The surface this nanobody covers on its target, a bacterial DUF427 domain-containing protein, is made of strands, their neighboring loops and a short helical stretch. It mixes aromatic and aliphatic side chains with charged ones.

Target: MEKPVPRSTPRTPESVWDYPRPPVMREDDRDVRVECAGQVVAETRRALRVLETSHPPVFYIPPRDVRTELLFPAVAGRTWCEWKGSARYWDVIVGHDVRPRAAWSYPRPEPGYAPLAGFFAFYPSRMDRCTVDGEEVTAQEGDFYGGWITAEVRGPFKGAPGTQLW

Starting nanobody: QVQLVETGGGSVQAGDSLTLSCAASERISSFLYMGWYRQVPGKEREPVAALLLSGPYTNYADSVEGRFTISRDNAKNTMYLRMSSLKPEDTAVYYCAAKRPGLSVWDLDYWGQGTQVTVSS

Predicted structure:
């Protein structure tokens, strides 16, 4: 795995159709930052970037780099991922501003994804601003998926209407 | 060492109401959040309701929304669960639990011993 120093230039273009299935994890040392209601909810240079065919990457942020006092357990619902196991969902709460089910985590992931245990991923569509090395992220379409689209990541992406079979 | 003690359980008929209390041995305002959980023998403990201690936010399991209300009284160091329109499927042991700031986010830090709620048809 390549470990680049903080970048002043864009990374090489990537097609999501070259990503593997089942998904793989890569260490990423870029500045990954999540903002909501005027607060930095999370910021790290030690994210795990998860790559899966047809999906923009998801960034999983280590818990020590997340303001976990802003996370409130979503009591309703859990989901199951064939590869990673059972997901727990979190509301993000900043003052009176509530973003329901805006983050998820795998507290006990399947063995092949053990490094993700306790890491948090955020829906860019439910936050005010998500960035990678200062570049503002575009959210993956679809209410269920939480992929982070940056300029080097090339689609077409699963999530838009008519892509259910991808 | 924090202690949580549930009271108010009992046997009732379908359609009845009960209020559970969870008394804490220290100020509940020092917790990040508190919640109610329930367990039917042979099944996993499941969350019922949660309450954020720094503000008014609460959330509920789909199966109890509109019927149960979580609340608190900081002066009495007590959290409540008002259960109305009770159904036989609400029969379970009910536990209160609390989470302190700065500890692992995955597990609740403190649990009560539980109180039995039985709802007859």
């Amino acid at each position: 795995m390549e470990k680049p120093v903080p970048r002043s230039t864009p990374r090489t273009p990537e097609s999501v159709w070259d990503y593997p299935r089942p998904p793989v994890m890569r260490e990423d040392d870029r500045d990954v930052r999540v903002e909501c209601a005027g607060q930095v909810v999370a910021e790290t240079r030690r994210a795990l970037r998860v790559l899966e065919t047809s999906h923009p990457p998801v960034f999983y942020i280590p818990p020590r780099d997340v303001r976990t006092e802003l996370l409130f357990p979503a009591v309703a619902g859990r989901t199951w991922c064939e590869w990673k196991g059972s997901a727990r969902y979190w509301d993000v709460i900043v003052g009176h501003d509530v973003r329901p089910r805006a983050a998820w985590s795998y507290p006990r992931p399947e063995p092949g994804y053990a490094p993700l245990a306790g890491f948090f991923a955020f829906y860019p569509s439910r936050m005010d601003r998500c960035t990678v090395d200062g570049e503002e992220v575009t959210a993956q379409e679809g209410d269920f998926y939480g992929g982070w689209i940056t300029a080097e990541v090339r689609g077409p992406f699963k999530g838009a209407p008519g892509t259910q079979l991808w | 060492q924090v202690q949580l003690v549930e009271t108010g359980g009992g046997s009732v008929q379908a359609g009845d109401s009960l209020t559970l209390s969870c008394a804490a041995s220290e100020r509940i305002s020092s917790f990040l959040y508190m919640g109610w959980y329930r367990q039917v023998p042979g099944k996993e403990r499941e969350p019922v309701a949660a309450l954020l201690l720094s503000g008014p936010y609460t959330n509920y399991a789909d199966s109890v929304e509109g019927r149960f209300t979580i609340s608190r009284d900081n002066a009495k160091n007590t959290m409540y669960l008002r259960m109305s329109s009770l159904k036989p499927e609400d029969t379970a042991v009910y536990y209160c639990a609390a989470k302190r700031p700065g500890l692992s986010v995955w597990d609740l830090d403190y649990w009560g011993q539980g109180t039995q709620v039985t709802v007859s048809s």

All structures and binding effects here are computed, and however plausible, none is measured. Residues are numbered sequentially along each chain, not by an antibody scheme. Each variant is built on the reference, the best design so far, and substitutions are always in the binder.

## Val105 to Ile

Val105, in CDR3, rests against target Trp90 and Phe120. Does Val105 to Ile cost any predicted binding?

Prediction: Yes, binding is lost. No reliable pose emerges, so contacts cannot explain why one extra carbon is unfavorable here.

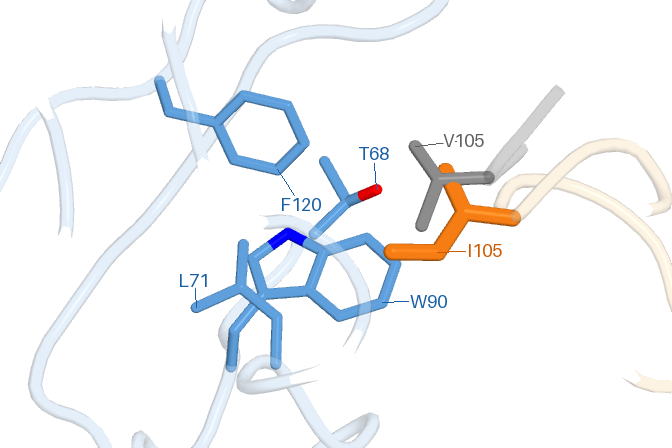
Val105 to Ile beside target Thr68, Leu71, Trp90 and Phe120, with the old side chain gray, the new one orange and the target blue. Each close-up shows one of several predicted models, with close polar atoms joined by dashes; some don't hold up in repeat predictions, and the text doesn't count them.

## Asn59 to Trp, Trp106 to Ser

Asn59, in CDR2, touches target Phe72 and Val75 and hydrogen-bonds to Asp91 and the Pro73 backbone. Trp106, in CDR3, lies against target Trp90, Ser105, Pro107, Gly118 and Phe120. Does this variant outperform the reference in modelled binding?

Prediction: No, it underperforms badly, with no dependable pose. Trp probably cannot reproduce Asn's hydrogen bonds, and Ser offers little packing surface. Either could be responsible.

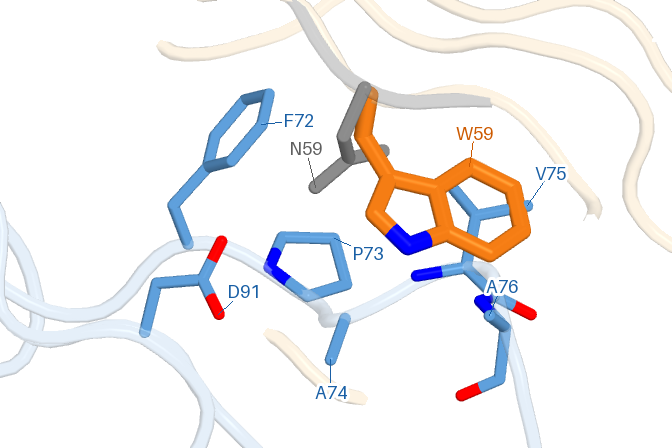
Asn59 to Trp, overlaid on the reference pose near target Phe72, Pro73, Val75 and Asp91.

## Tyr33 to Phe, Asn59 to Trp

Tyr33, in CDR1, contacts target Phe72 and Pro73, while Asn59 bonds to target Pro73 and Asp91. Do these substitutions make a weaker predicted binder?

Prediction: Yes, much weaker, and the pose is uncertain. Trp59 is common to this variant and the previous one, which casts suspicion on its bulk without isolating it.

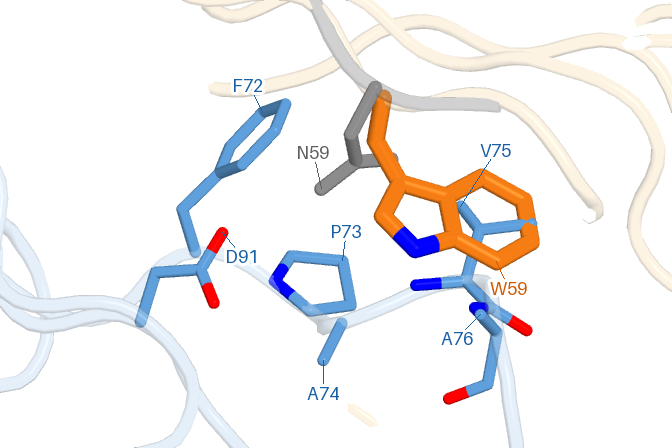
Asn59 to Trp, placed on the reference pose beside target Phe72, Pro73, Val75 and Asp91.

## Tyr57 to Val

Tyr57, in CDR2, meets target Phe72, Ile93 and Val98, and both touches and hydrogen-bonds to Asp91. Ranked against the reference, is Tyr57 to Val expected to bind more or less strongly?

Prediction: The reference binds far more strongly. The variant finds no convincing placement. Val likely lacks the reach to cover this patch, and its side chain cannot hydrogen-bond.

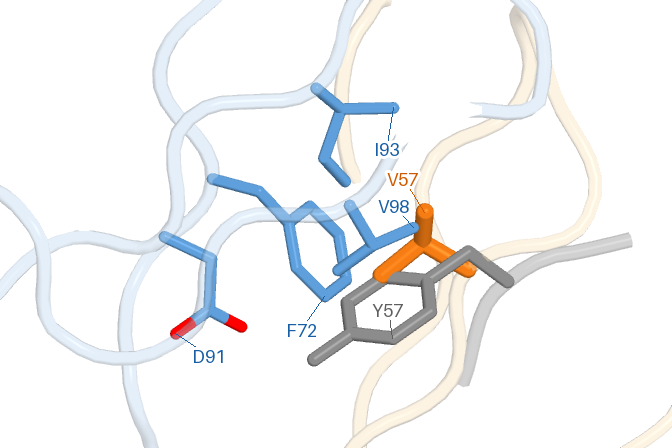
Tyr57 to Val, overlaid on the reference pose with target Phe72, Asp91, Ile93 and Val98.

## Tyr33 to Phe, Trp106 to Phe

Tyr33 sits against target Phe72 and Pro73, and Trp106 fills the patch around target Trp90 and Phe120. Which is predicted to bind more tightly, variant or reference?

Prediction: The variant, which becomes the reference. Both Phe residues keep their predecessors' contacts, and the Phe106 backbone hydrogen-bonds to target Arg88. Plain nonpolar rings may suit these largely hydrophobic spots, though the two contributions cannot be separated.

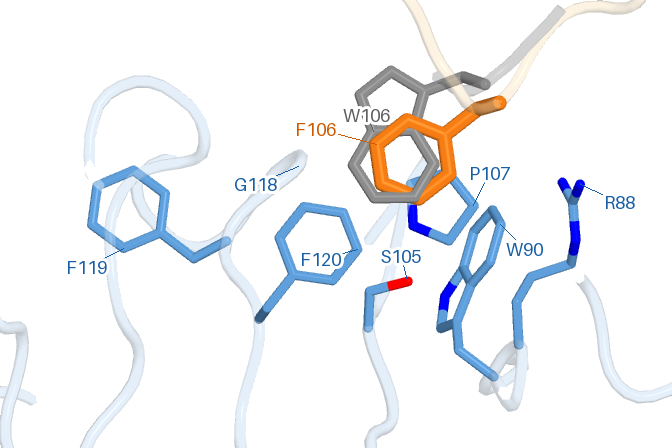
Trp106 to Phe among target Arg88, Trp90, Ser105, Pro107, Gly118 and Phe120.

## Arg100 to Ala, Val105 to Ile

Arg100, in CDR3, has no consistent target contact. Val105 now touches target Thr68, Trp90 and Phe120. Does this pair cost any predicted binding?

Prediction: No, it gains binding, and both substitutions carry forward. Ile105 additionally reaches target Leu71, while Ala100 makes no lasting contact. Since Ile105 alone hurts the starting design, its value seems to depend on context, perhaps Ala100 or the new Phe residues.

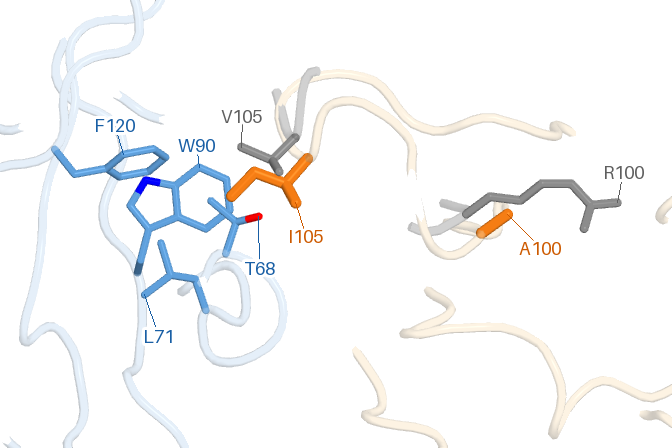
Val105 to Ile and Arg100 to Ala, with target Thr68, Leu71, Trp90 and Phe120.

## Phe33 to Ile, Phe106 to Asn

Phe33 contacts target Phe72 and Pro73, and Phe106 occupies the patch by target Trp90, Pro107 and Phe120. Does this variant outperform the reference in computed binding?

Prediction: No, it falls far short and has no trustworthy pose. Two rings disappear together, and small, polar Asn seems especially ill-suited to its hydrophobic surroundings.

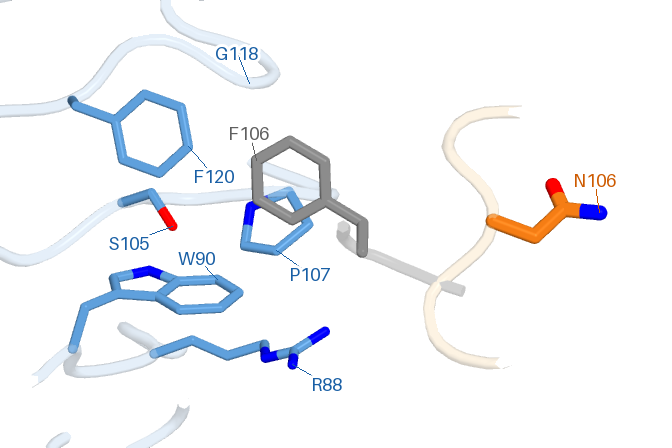
Phe106 to Asn, placed on the reference pose near target Arg88, Trp90, Pro107 and Phe120.

## Asn59 to Ile, Phe106 to Asn

Asn59 hydrogen-bonds to target Pro73 and Asp91, while Phe106 lies against target Trp90 and Phe120. Do these substitutions weaken predicted binding?

Prediction: Yes, greatly, leaving the pose unresolved. A polar site receives a nonpolar side chain and a nonpolar site a polar one, so either mismatch could explain the loss.

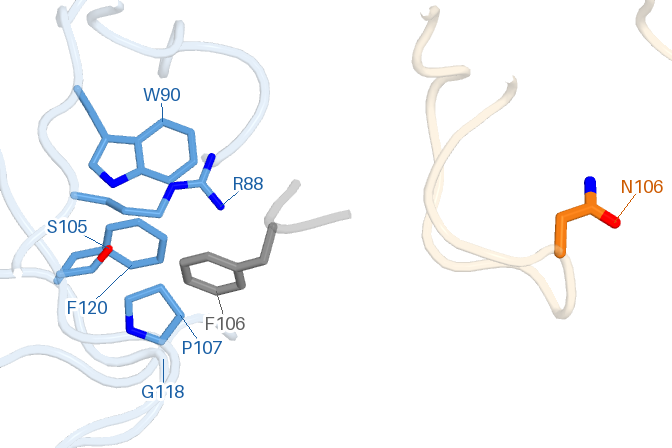
Phe106 to Asn, overlaid on the reference pose with target Arg88, Trp90, Pro107 and Phe120.

## Ile105 to Ala

Ile105 touches target Thr68, Leu71, Trp90 and Phe120. Ranking Ile105 to Ala against the reference, which has the stronger predicted binding?

Prediction: The reference. Ala105 keeps Thr68 and Phe120 but loses Leu71 and Trp90, probably leaving the site underfilled. Elsewhere, binder Leu32 picks up contact with target Glu69.

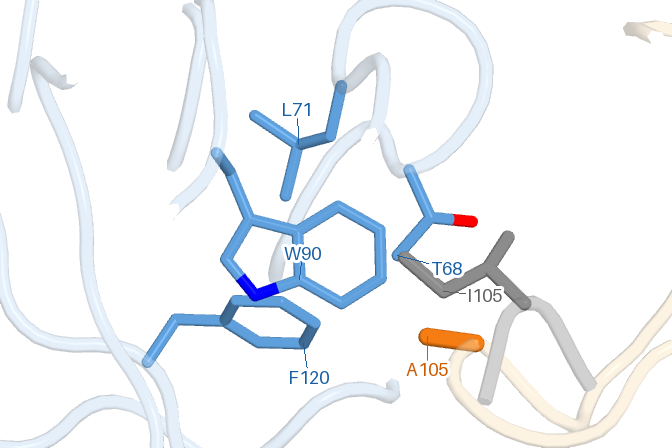
Ile105 to Ala beside target Thr68, Leu71, Trp90 and Phe120.

## Ile105 to Phe

Ile105 again starts against target Thr68, Leu71, Trp90 and Phe120. Compare Ile105 to Phe with the reference: which is expected to bind more tightly?

Prediction: The reference does. Phe105 touches the same residues, so the contacts do not explain the drop. A large, flat ring may fit less comfortably than a branched chain.

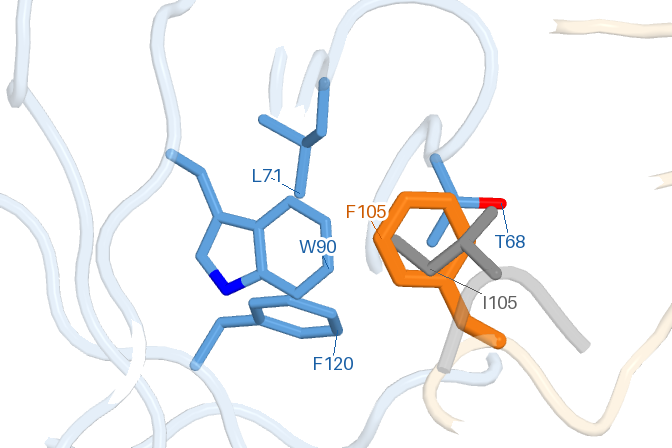
Ile105 to Phe among target Thr68, Leu71, Trp90 and Phe120.

## Phe33 to Tyr, Phe106 to Trp

Phe33 meets target Phe72 and Pro73, and Phe106 meets the patch that includes target Trp90. Does restoring both starting residues cost any predicted binding?

Prediction: Yes, binding is lost. Tyr33 keeps its contacts, but Trp106 no longer touches Trp90, perhaps because the larger ring sits differently. The backbone bond to target Arg88 persists, so it is not unique to Phe. The two Phe residues are again favored as a pair.

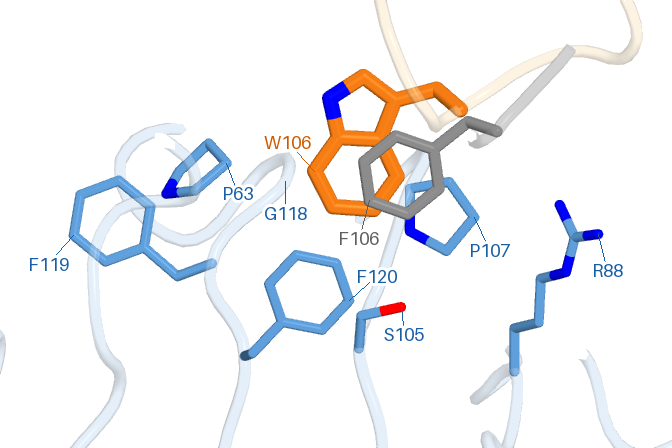
Phe106 to Trp with target Arg88, Ser105, Pro107, Gly118 and Phe120.

## Leu52 to Tyr, Ile105 to Asp

Leu52, in CDR2, nestles against target Phe72 and Ile93, and Ile105 against target Thr68, Leu71, Trp90 and Phe120. Does this variant outperform the reference in modelled binding?

Prediction: No, it does far worse, with no credible pose. Tyr may crowd its site, and Asp would put a charge among mostly hydrophobic neighbors. The blame cannot be divided.

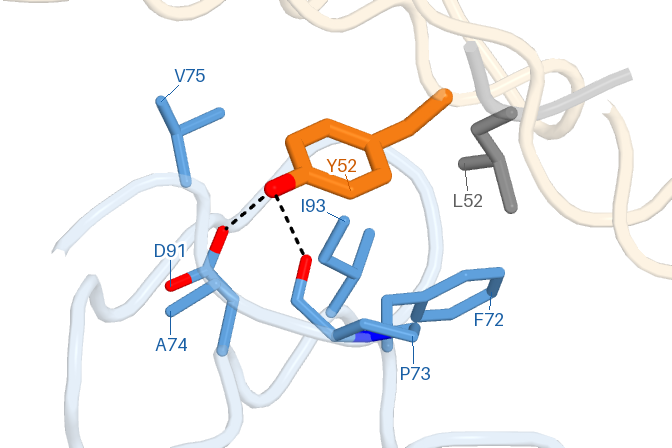
Leu52 to Tyr, overlaid on the reference pose near target Phe72, Asp91 and Ile93.

## Leu51 to Gln, Leu52 to Phe

In CDR2, Leu51 only grazes target Phe72, while Leu52 contacts both Phe72 and Ile93. Do these substitutions make a weaker predicted binder?

Prediction: Yes, far weaker, without a settled pose. A ring at position 52 may be too bulky, or polar Gln51 may disturb the nanobody's own packing.

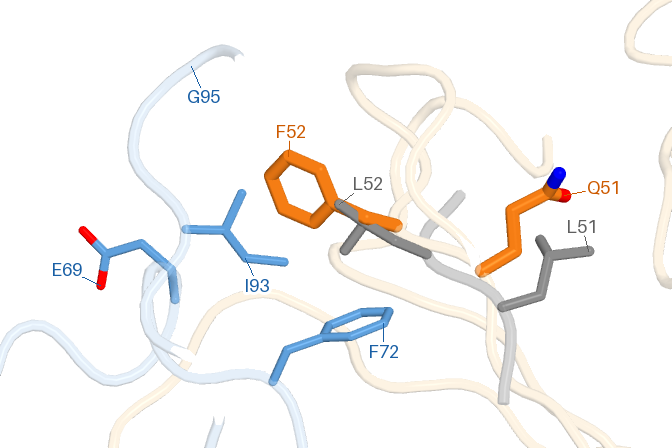
Leu52 to Phe and Leu51 to Gln, placed on the reference pose with target Glu69, Phe72, Ile93 and Gly95.

## Leu52 to Val

Leu52 sits against target Phe72 and Ile93. Rank Leu52 to Val against the reference: which is predicted to bind more strongly?

Prediction: The reference, by a wide margin, and the variant cannot be placed reliably. Val is hydrophobic too, but shorter and branched nearer the backbone, which suggests that this site demands a particular shape.

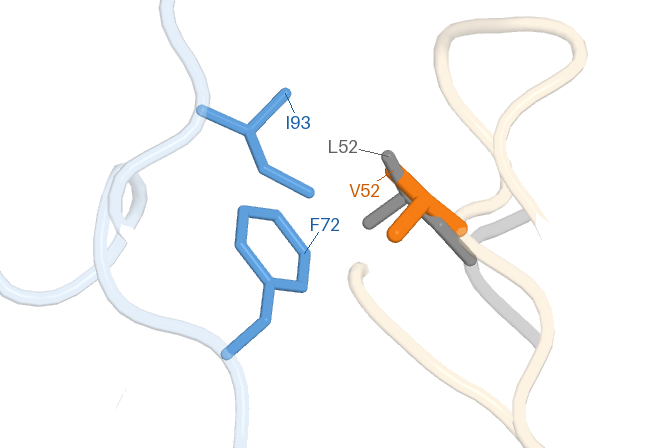
Leu52 to Val, overlaid on the reference pose beside target Phe72 and Ile93.

## Leu32 to His

Leu32, in CDR1, touches target Glu69 in the starting design but has no stable contact in the reference. Which is computed to bind more tightly, Leu32 to His or the reference?

Prediction: The variant, which becomes the reference. His32 rests on target Glu69 and hydrogen-bonds to the backbone of Glu69 and Leu71. Framework Asp62 of the binder also gains contact with target Ala76. The polar ring likely satisfies backbone groups that Leu's side chain cannot.

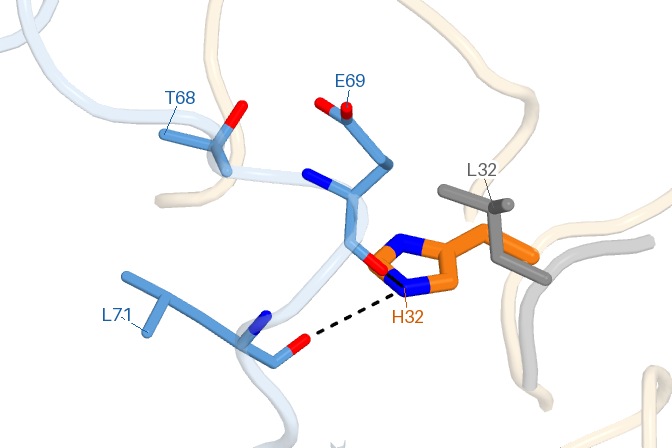
Leu32 to His beside target Thr68, Glu69 and Leu71.

## What the target wants

The best design overall carries His32, Phe33, Ala100, Ile105 and Phe106. Its modelled interface is confident, and it is predicted to bind far better than the starting nanobody.

Final nanobody: QVQLVETGGGSVQAGDSLTLSCAASERISSFHFMGWYRQVPGKEREPVAALLLSGPYTNYADSVEGRFTISRDNAKNTMYLRMSSLKPEDTAVYYCAAKAPGLSIFDLDYWGQGTQVTVSS

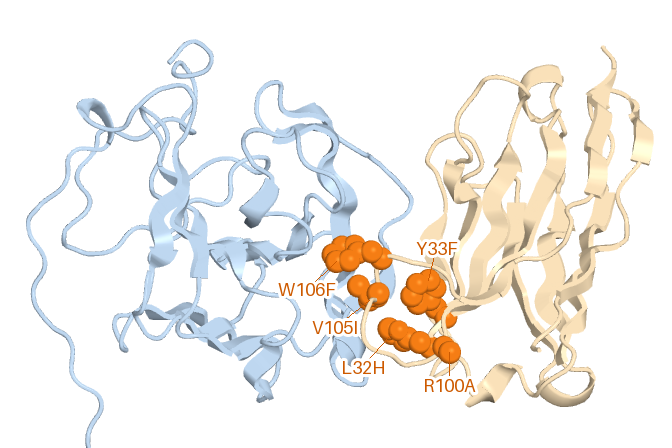
The final complex, with the target pale blue, the binder pale orange and side chains that differ from the start as orange spheres.

The predictions favor closely fitted packing in two areas. Around target Phe72, they favor binder Phe33, the particular shape of Leu52, and Tyr57, whose ring packs while it hydrogen-bonds to target Asp91. Around target Trp90 and Phe120, they favor an aromatic at binder position 106, with Phe preferred when paired with Phe33, and a medium, branched Ile105, provided it comes with Phe33, Ala100 and Phe106.

Polar side chains are favored where they find partners: binder His32 with the target backbone at Glu69 and Leu71, and binder Asn59 with target Pro73 and Asp91.

The predictions argue against Val at binder positions 52 and 57, and against Ala or Phe at 105. Rings at 52, hydrophobic replacements at 59, Asp at 105 and small polar residues at 106 also look worth avoiding, although each appears only alongside another substitution.